# Side-chain changes in a minibinder against a restriction endonuclease subunit

The target was subunit S of a bacterial restriction endonuclease.

Target sequence: MDSLCTVKGGKRLPADCELLDDPTEHPYIRVRDVGGSRYVCLTDQFQYIDEETHQAISRYIVNTGDIVISIVGTIGLLGKIHSSLDKANLTENCVKLAGIHTVTSDYLYYTLCYKKQIKEIDLLTVGAVQAKLPMYNIQSMKILVPPTKVISDFQKKMNALDEQIEANTMEIQKLNELRSVLLAKLSD

Starting binder sequence: GERERLIRRLERIIERLRRQLEEADDMLDMLYEMYDEVRRTVDNPEEREALIEFIFKAMAEIFLMMAVVMSLANFYSTMLNRARR

Structure prediction before any mutation:
Amino acid sequence: MDSLCTVKGGKRLPADCELLDDPTEHPYIRVRDVGGSRYVCLTDQFQYIDEETHQAISRYIVNTGDIVISIVGTIGLLGKIHSSLDKANLTENCVKLAGIHTVTSDYLYYTLCYKKQIKEIDLLTVGAVQAKLPMYNIQSMKILVPPTKVISDFQKKMNALDEQIEANTMEIQKLNELRSVLLAKLSD
Amino acid sequence: GERERLIRRLERIIERLRRQLEEADDMLDMLYEMYDEVRRTVDNPEEREALIEFIFKAMAEIFLMMAVVMSLANFYSTMLNRARR
């Protein structure tokens, strides 16, 4: 793991700072925001921090394509950071895998999904009262590295698949909006 | 009624998708074991390298299948939640 990326924890808010429901320029990623799908995306359920709070923890951000893992609470939740959350701040209860190189973030994400399924991530957790996934145990995970041509061919296919999924999602959203308008008119 | 039939149909689809993910995990287990076996037992460097490349290509195809199945599972889970409202 540590030969493929930087493993770094997030940061809690400073004392007397709070999460805001009203949008700012600084979304804050919580454990509850991770694990619902491959992507961690900005939604209307997100909380935010103000500029002053962000400046105090400004180095604890994520970038597009980083992978995040929950390390406290519900351990082993996985997500890949979507462009809608580029530069968002990250909770201290997650770790980011940043600057991924040699493999792609998609390759690493699915490798980690497999390791979670076979309980390898669970075996790396410690503590009886409050379980924690130590950062050292994430850093020392053994990740198989395919030849560059295999990784690049995989990523081309994955990108094509993602383009198709995105187009279908947008079409479904448009149809749902039209249905809502029509239902509202029929109710009159 | 029709709502309960839709719910049961969606539950069956999601369960089938979950089984496909379990099959993917079983195939990955086999490929990881084959990788270790090939590295340990195949002496000819060219033959070993070809077998390992085949294993990695197979793993990549399984990851692509997982992406499709997980996306479908997400879609049908959303539909199931709406039907249960």
């Amino acid at each position: 793991m540590d030969s493929l990326c930087t493993v770094k924890g997030g940061k809690r808010l400073p004392a007397d700072c709070e999460l805001l429901d009203d949008p700012t320029e600084h979304p804050y990623i919580r454990v509850r925001d991770v694990g619902g799908s491959r992507y961690v995306c900005l939604t209307d359920q997100f909380q935010y921090i103000d500029e002053e709070t962000h400046q105090a923890i400004s180095r604890y951000i994520v970038n597009t394509g980083d992978i995040v893992i929950s390390i406290v609470g519900t351990i082993g939740l996985l997500g890949k950071i979507h462009s809608s959350l580029d530069k968002a701040n990250l909770t201290e209860n997650c770790v980011k895998l940043a600057g991924i190189h040699t493999v792609t973030s998609d390759y690493l994400y699915y490798t980690l999904c497999y390791k979670k399924q076979i309980k390898e991530i669970d075996l790396l957790t410690v503590g009886a009262v409050q379980a924690k996934l130590p950062m050292y145990n994430i850093q020392s995970m053994k990740i198989l590295v395919p030849p560059t041509k295999v990784i690049s061919d995989f990523q081309k296919k994955m990108n094509a698949l993602d383009e198709q999924i995105e187009a279908n999602t947008m079409e479904i959203q448009k149809l749902n909006e039209l249905r809502s308008v029509l239902l509202a008119k029929l109710s009159d | 009624g029709e709502r309960e039939r839709l719910i049961r149909r969606l539950e069956r689809i999601i369960e089938r998708l979950r089984r496909q993910l379990e099959e993917a995990d079983d195939m990955l287990d086999m490929l990881y074991e084959m990788y270790d076996e090939v590295r340990r037992t195949v002496d000819n460097p060219e033959e070993r390298e070809a077998l390992i490349e085949f294993i990695f290509k197979a793993m990549a195809e399984i990851f692509l299948m997982m992406a499709v199945v997980m996306s479908l599972a997400n879609f049908y889970s959303t539909m199931l939640n709406r039907a249960r409202r």

All structures and outcomes described here were predicted by computation, and none was measured.

1. The first variant combined Y32I, E53D, E61Q and S71T. In the starting binder, Tyr32 lay against target Tyr114 and Leu144, Glu53 and Glu61 formed salt bridges with target Lys149 and Lys157, and Ser71 grazed target Ile165. This variant was predicted to bind far worse, and the starting design remained the current lead. No reliable binding arrangement emerged. Removing an aromatic ring while shortening one acid and neutralizing another may have weakened several contacts at once.

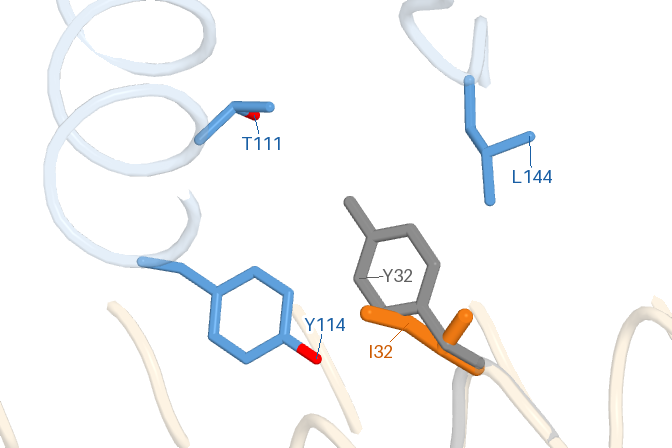
Y32I near target Thr111, Tyr114 and Leu144, with the variant laid onto the earlier pose (old side chain gray, new orange, target residues blue). Each close-up shows one of several predicted models, with close polar atoms joined by dashes; the text goes by what most predictions agree on, which may be fewer bonds.

2. L28H and Y35Q altered first-helix residues that rested on target Tyr114 and Leu144, respectively, while E61R replaced the acid paired with target Lys157. For predicted binding, the set was strongly detrimental, and it was discarded. The model could not place the binder with confidence. Plausibly, the polar replacements suited the hydrophobic contacts poorly, and arginine repelled the lysine that glutamate had attracted.

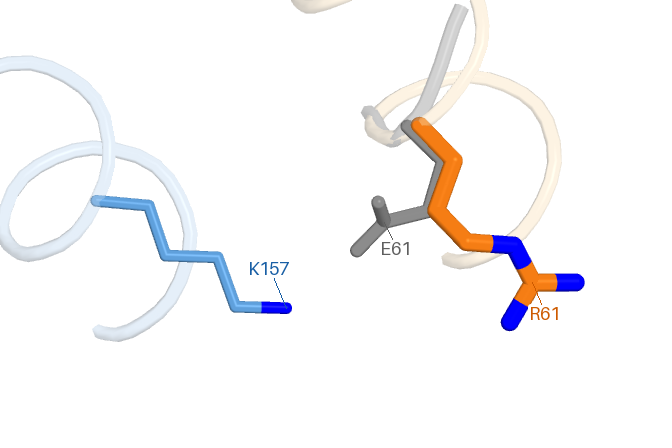
E61R beside target Lys157, with the variant laid onto the earlier pose.

3. L28F, D29L and Y32Q changed residues surrounding target Tyr114, to which binder Asp29 was hydrogen-bonded. L64I altered a second-helix leucine lying against target Phe154, Lys157 and Met158. With these changes, the binder was predicted to hold the target much less tightly, and none was kept. Its position was again uncertain. Leucine cannot make the aspartate's side-chain hydrogen bond, and reshaping its neighbors may have further spoiled the fit around the target tyrosine.

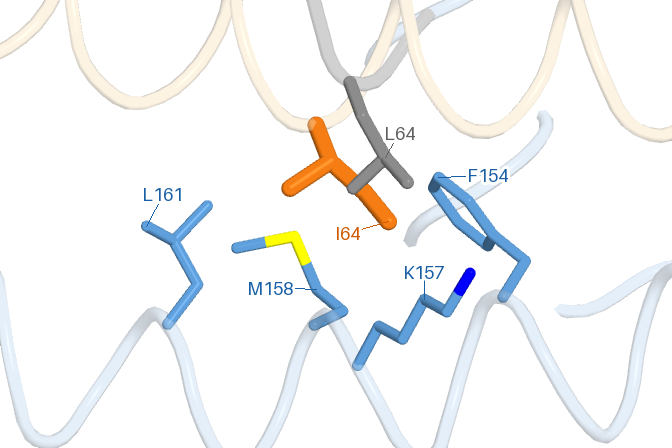
L64I with target Phe154, Lys157, Met158 and Leu161.

4. D43K, F56T and K57S were applied together. Binder Asp43, in a loop, had no stable target contact, and Phe56 covered target Leu144 through Pro147. Binder Lys57 touched target Val150 and lay near the like charge of target Lys149. Predicted binding fell sharply, so the current lead stood. No dependable pose was found, leaving no contacts to show which change was responsible.

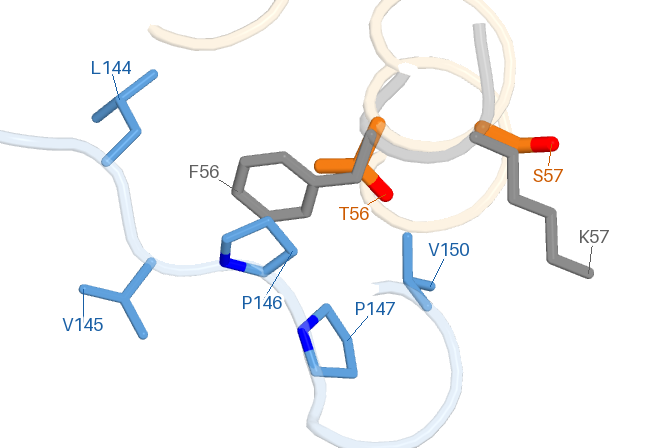
F56T and K57S near target Leu144 through Pro147 and Val150, with the variant laid onto the earlier pose.

5. The next variant carried L28A, E61D, V68T and M70F. Binder Leu28 had rested on target Tyr114, Glu61 had paired with target Lys157, Val68 had touched target Leu161, and Met70 had brushed target Tyr109, Tyr110 and Cys113. The changes left the predicted hold looser and were dropped. The binder shifted: Ala28 and Phe70 had no lasting contacts, Asp61 grazed target Arg38 and Tyr110, and Thr68 met target Ile172. Shorter side chains at 28 and 61 may have failed to reach their former partners.

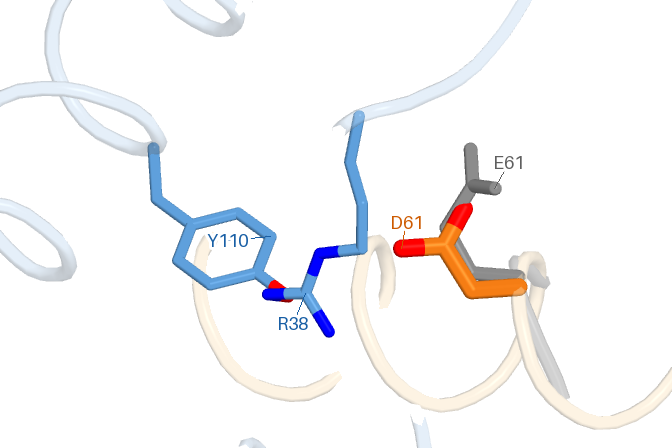
E61D near target Arg38 and Tyr110, with the old binder laid onto the new pose.

6. D25T, Y35Q, A60H and R82K replaced residues that lay against target Gln117, Leu144 and Phe154 and lightly touched Asn176, in that order. For this variant, the computed interface was far worse, and the current lead was retained. The binder sat differently, with none of the new residues steadily engaging the target. Histidine may have been too bulky for the space beside target Phe154, while glutamine offered target Leu144 less hydrophobic surface.

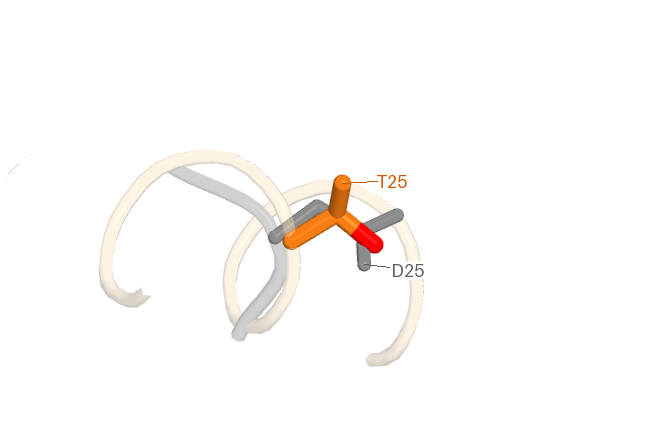
D25T, with the old binder laid onto the new pose and no target residue near enough to draw.

7. M27Q, F56T and N74H were made together. Binder Met27 had no regular partner on the target, Phe56 covered target Leu144 through Pro147, and Asn74 only brushed target Gly36 and Ser37. For predicted binding, the combination was beneficial, and it became the current lead. His74 hydrogen-bonded to the backbone of target Gly36, and Gln27 stayed out of contact. Thr56 still met target Pro146 and Pro147, while binder Met59 now lay against target Leu144. The new bond and the repacking could both have helped, though no change was isolated. F56T, also present in variant 4, was evidently tolerable in this setting.

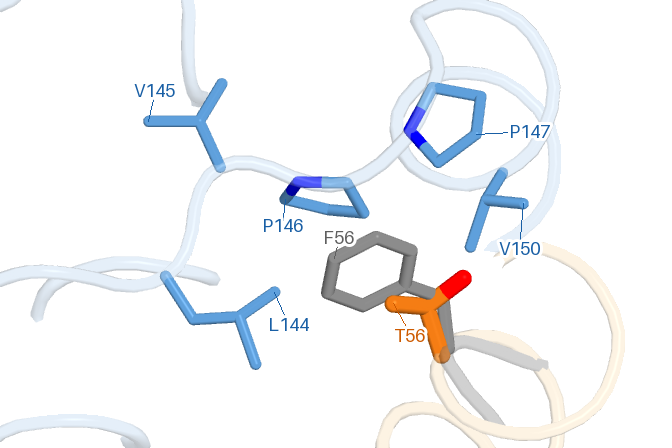
F56T with target Leu144, Val145, Pro146, Pro147 and Val150.

8. D25H, K57S, A58K and R82A were added to the new current lead. There, binder Asp25 lay against target Tyr114 and Lys115 and hydrogen-bonded to the latter's backbone. Binder Lys57 touched target Val150, while Ala58 and Arg82 had no stable contacts. With these changes, the binder was predicted to bind more tightly, and all were carried forward. His25 rested on target Tyr114 and Gln117, Ser57 only grazed target Val150, and Lys58 and Ala82 remained unengaged. The histidine ring may have packed well enough to offset the lost hydrogen bond, but the credit belonged to the group.

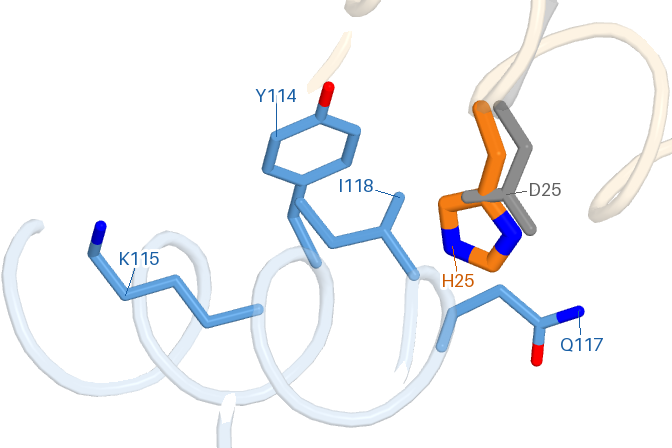
D25H with target Tyr114, Lys115, Gln117 and Ile118.

9. M34R and D43K altered residues without consistent target contacts, and A67V enlarged an alanine set against target Tyr110 and Met158. When these were applied, predicted binding went down, and the current lead stayed. Arg34 and Lys43 found no partners. Val67 kept the alanine's contacts and reached target Leu161, but binder His74 lost its packing on target Ser37. The branched valine may have nudged the second helix away from that target loop.

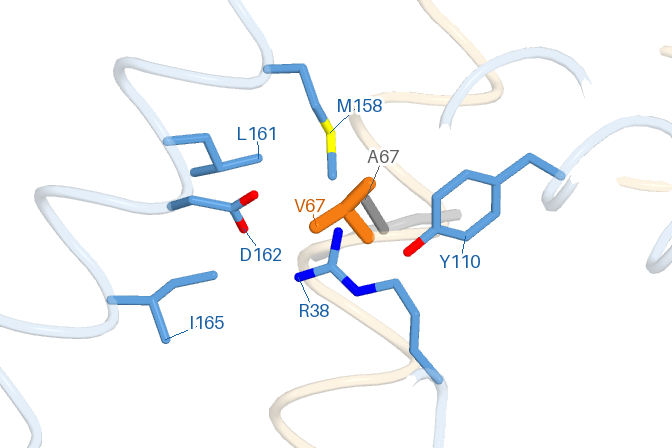
A67V among target Arg38, Tyr110, Met158, Leu161, Asp162 and Ile165.

10. V38I, I55T and F75Q all changed residues that had no steady contact with the target in the current lead. They left the predicted hold about as it was and were not adopted. Ile38 and Thr55 stayed clear of the target, and Gln75 just reached target Thr169 and Ile172. These positions probably contributed little to the interface.

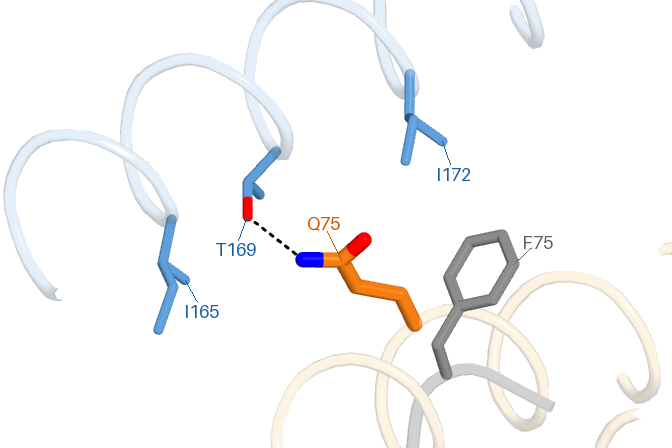
F75Q near target Ile165, Thr169 and Ile172.

11. E46K and F75Q, both at positions without stable contacts, were combined with A67V, at the alanine facing target Tyr110 and Met158. This variant's interface was predicted to be far worse, and it was set aside. Val67 again added target Leu161, Gln75 brushed target Thr169 and Ile172, and Lys46 made no lasting contact. Since F75Q had been tolerated in variant 10, crowding by valine or the charge reversal at 46 seemed likelier causes. The contacts did not explain the size of the loss.

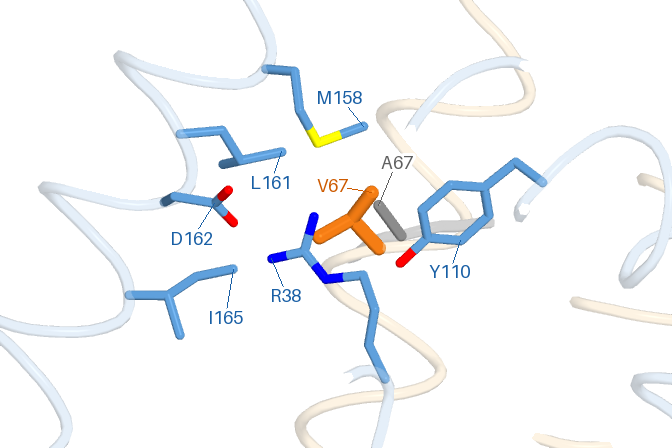
A67V with target Arg38, Tyr110, Met158, Leu161, Asp162 and Ile165.

12. This variant comprised Y35L, I52L, F63V and L64W. Binder Tyr35 had touched target Leu144, and Ile52 had grazed target Pro147. Binder Phe63 had nestled among target Tyr107, Tyr110, Thr111 and Phe154, with Leu64 against target Lys157 and Met158. The changes were highly detrimental to predicted binding and were rejected. No trustworthy pose remained. Valine probably left the aromatic pocket underfilled, while tryptophan may have overfilled the adjacent site.

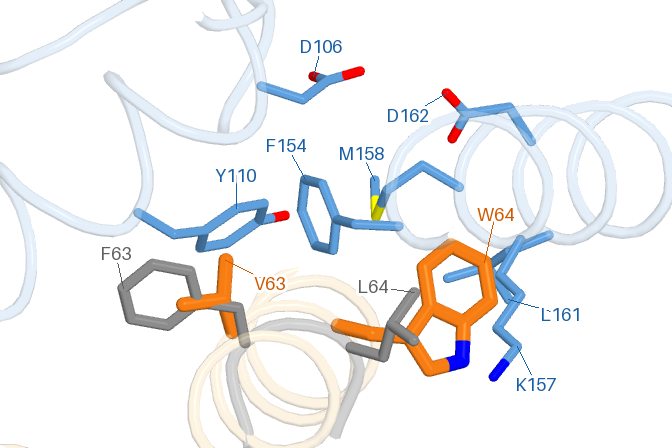
F63V and L64W near target Tyr110, Phe154, Lys157 and Met158, with the variant laid onto the earlier pose.

13. Y32N, I52L, A60E and L64M came next. Binder Tyr32 had spanned target Tyr114 and Leu144, Ile52 had brushed target Pro147, Ala60 had faced target Phe154, and Leu64 had met target Lys157 and Met158. With these changes, the modelled binder bound much less tightly, so none was retained. It took another position, where none of the new residues held a contact. Losing the tyrosine ring and pressing a charge against target Phe154 were both plausible causes.

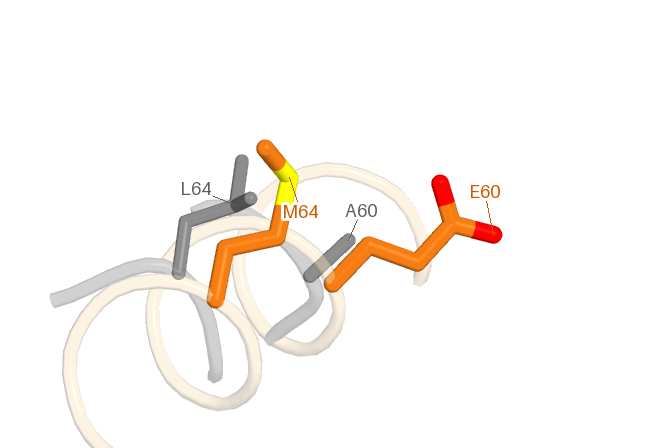
L64M and A60E, with the old binder laid onto the new pose and no target residue close enough to show.

14. D29A shortened the aspartate hydrogen-bonded to target Tyr114, L64I reshaped the leucine on target Lys157 and Met158, and M66N replaced a methionine lying on target Tyr110. Once these were applied, expected binding went down, and the current lead was unchanged. Ala29 hydrogen-bonded to target Tyr114 through its backbone, Ile64 traded target Met158 for Phe154, and Asn66 lost contact. Binder His25 and Phe75 gained target Ile118 and Ile172, respectively, but this apparently did not repay the lost packing on target Tyr110, Tyr114 and Met158.

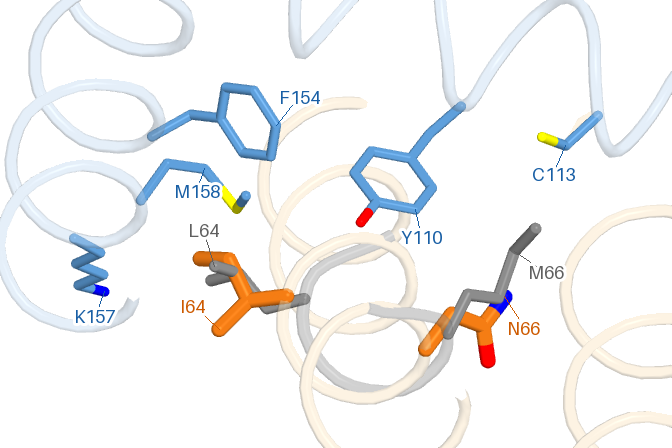
L64I and M66N with target Tyr110, Cys113, Phe154, Lys157 and Met158.

15. L28F, I52M, M59R and L64A were combined. Binder Leu28 had lain on target Tyr114, Ile52 had grazed target Pro147, Met59 had covered target Leu144, and Leu64 had touched target Lys157 and Met158. The set left the predicted hold much looser and was abandoned. The binder moved, and none of the replacements engaged the target consistently. Charged arginine was probably a poor partner for target Leu144, and alanine too small to stand in for binder Leu64.

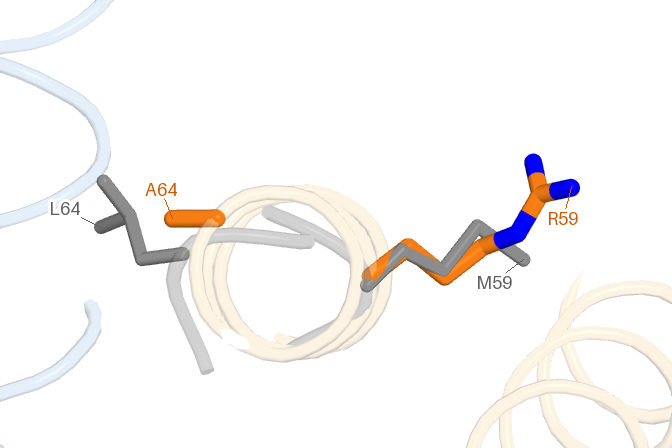
L64A and M59R, with the old binder laid onto the new pose and no target residue within drawing range.

16. E37Y altered a residue with no regular target contact, M59I the methionine on target Leu144, and A67V the alanine against target Tyr110 and Met158. For this variant, predicted binding was worse, and the current lead stood. Tyr37 stayed unengaged, Ile59 only grazed target Leu144, and Val67 again reached target Leu161. Binder Glu53 gained a salt bridge to target Lys149 and Phe75 met target Ile172, but His74 lost both its bond to target Gly36 and its packing on Ser37. The echo of variant 9 suggested that valine displaced the helix, although A67V was never tested alone.

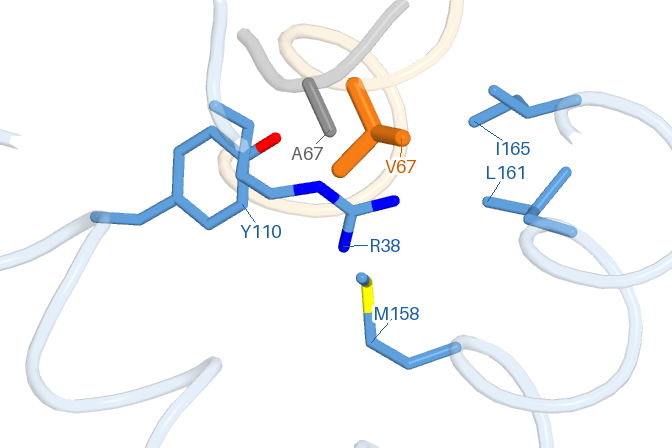
A67V beside target Arg38, Tyr110, Met158, Leu161 and Ile165.

17. Y32A, E53R, L64Q and A67R were introduced together. Binder Tyr32 had touched target Tyr114 and Leu144, and Glu53 had brushed target Pro147, Lys149 and Val150. Binder Leu64 and Ala67 had shared target Met158, also touching target Lys157 and Tyr110, respectively. For computed binding, the changes were severely detrimental, and they were discarded. In an altered pose, Arg53 lay against target Tyr114 and the other new residues had no stable contacts. Glutamine and arginine probably suited the hydrophobic surface around target Met158 poorly.

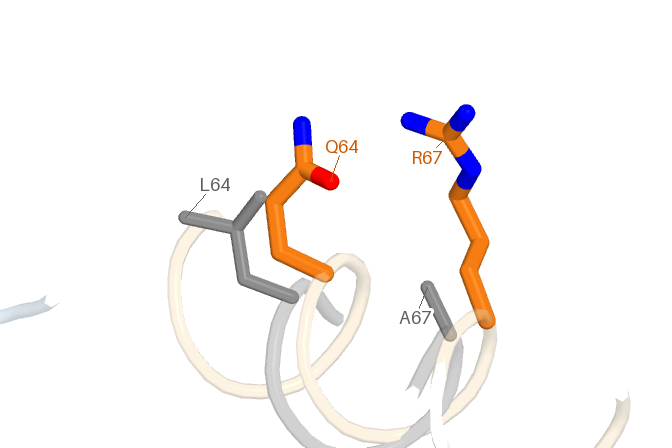
L64Q and A67R, with the old binder laid onto the new pose and no target residue near enough to appear.

18. D29V, Y35L and S57L replaced the aspartate bonded to target Tyr114, the tyrosine on target Leu144 and the serine grazing target Val150. With these changes, the binder was predicted to bind far less tightly, and the current lead was kept. In a different pose, Val29 and Leu35 lacked steady contacts, while Leu57 lay against target Tyr110 and Tyr114. The exposed leucine may have encouraged a competing arrangement once the first helix's contacts were weakened.

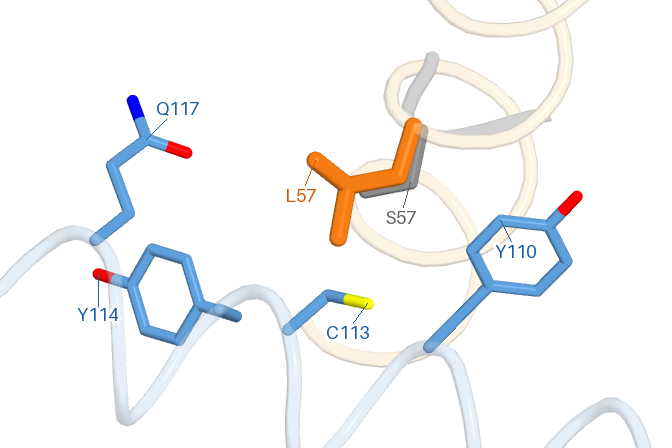
S57L near target Tyr110, Cys113, Tyr114 and Gln117, with the old binder laid onto the new pose.

The best design overall was variant 8, carrying D25H, M27Q, F56T, K57S, A58K, N74H and R82A. It was predicted to bind far better than the starting design, with a confidently modelled interface.

Final binder sequence: GERERLIRRLERIIERLRRQLEEAHDQLDMLYEMYDEVRRTVDNPEEREALIEFITSKMAEIFLMMAVVMSLAHFYSTMLNAARR

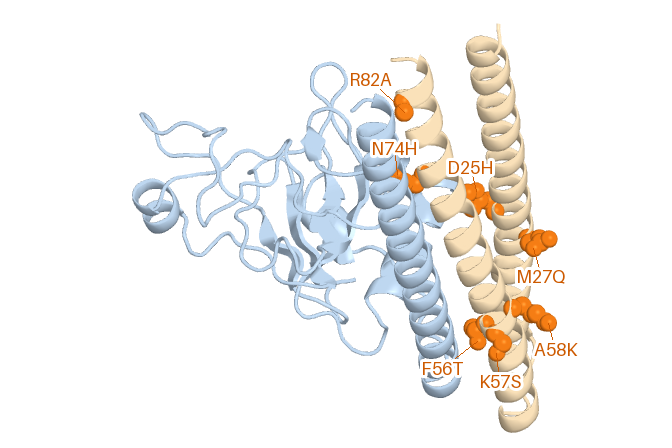
The final complex, with the target pale blue, the binder pale orange and the side chains that differ from the start as orange spheres.

The predictions favored a closely fitted, mostly hydrophobic interface with polar contacts toward its edges, although grouped changes made each positional preference an inference. On the binder's first helix, they favored His25, Leu28, a hydrogen-bonding Asp29 and an aromatic Tyr32 around target Tyr114, with Tyr35 on target Leu144. On the second helix, they favored Phe63 among the target's aromatic rings, Leu64 on target Met158, and small alanines at 60 and 67. Binder Met59 covered target Leu144, Met66 and Met70 lay on target Tyr110, and Val68 met target Leu161. At the margins, binder Thr56 sufficed against the target prolines, and His74 bonded to the backbone of target Gly36.

The predictions argued against enlarging binder positions 60 and 67, replacing the tyrosines at 32 and 35, reshaping Leu28, Phe63 or Leu64, or putting charge against the target's hydrophobic surface. Additional contacts offered no predicted advantage when established ones were lost along the way.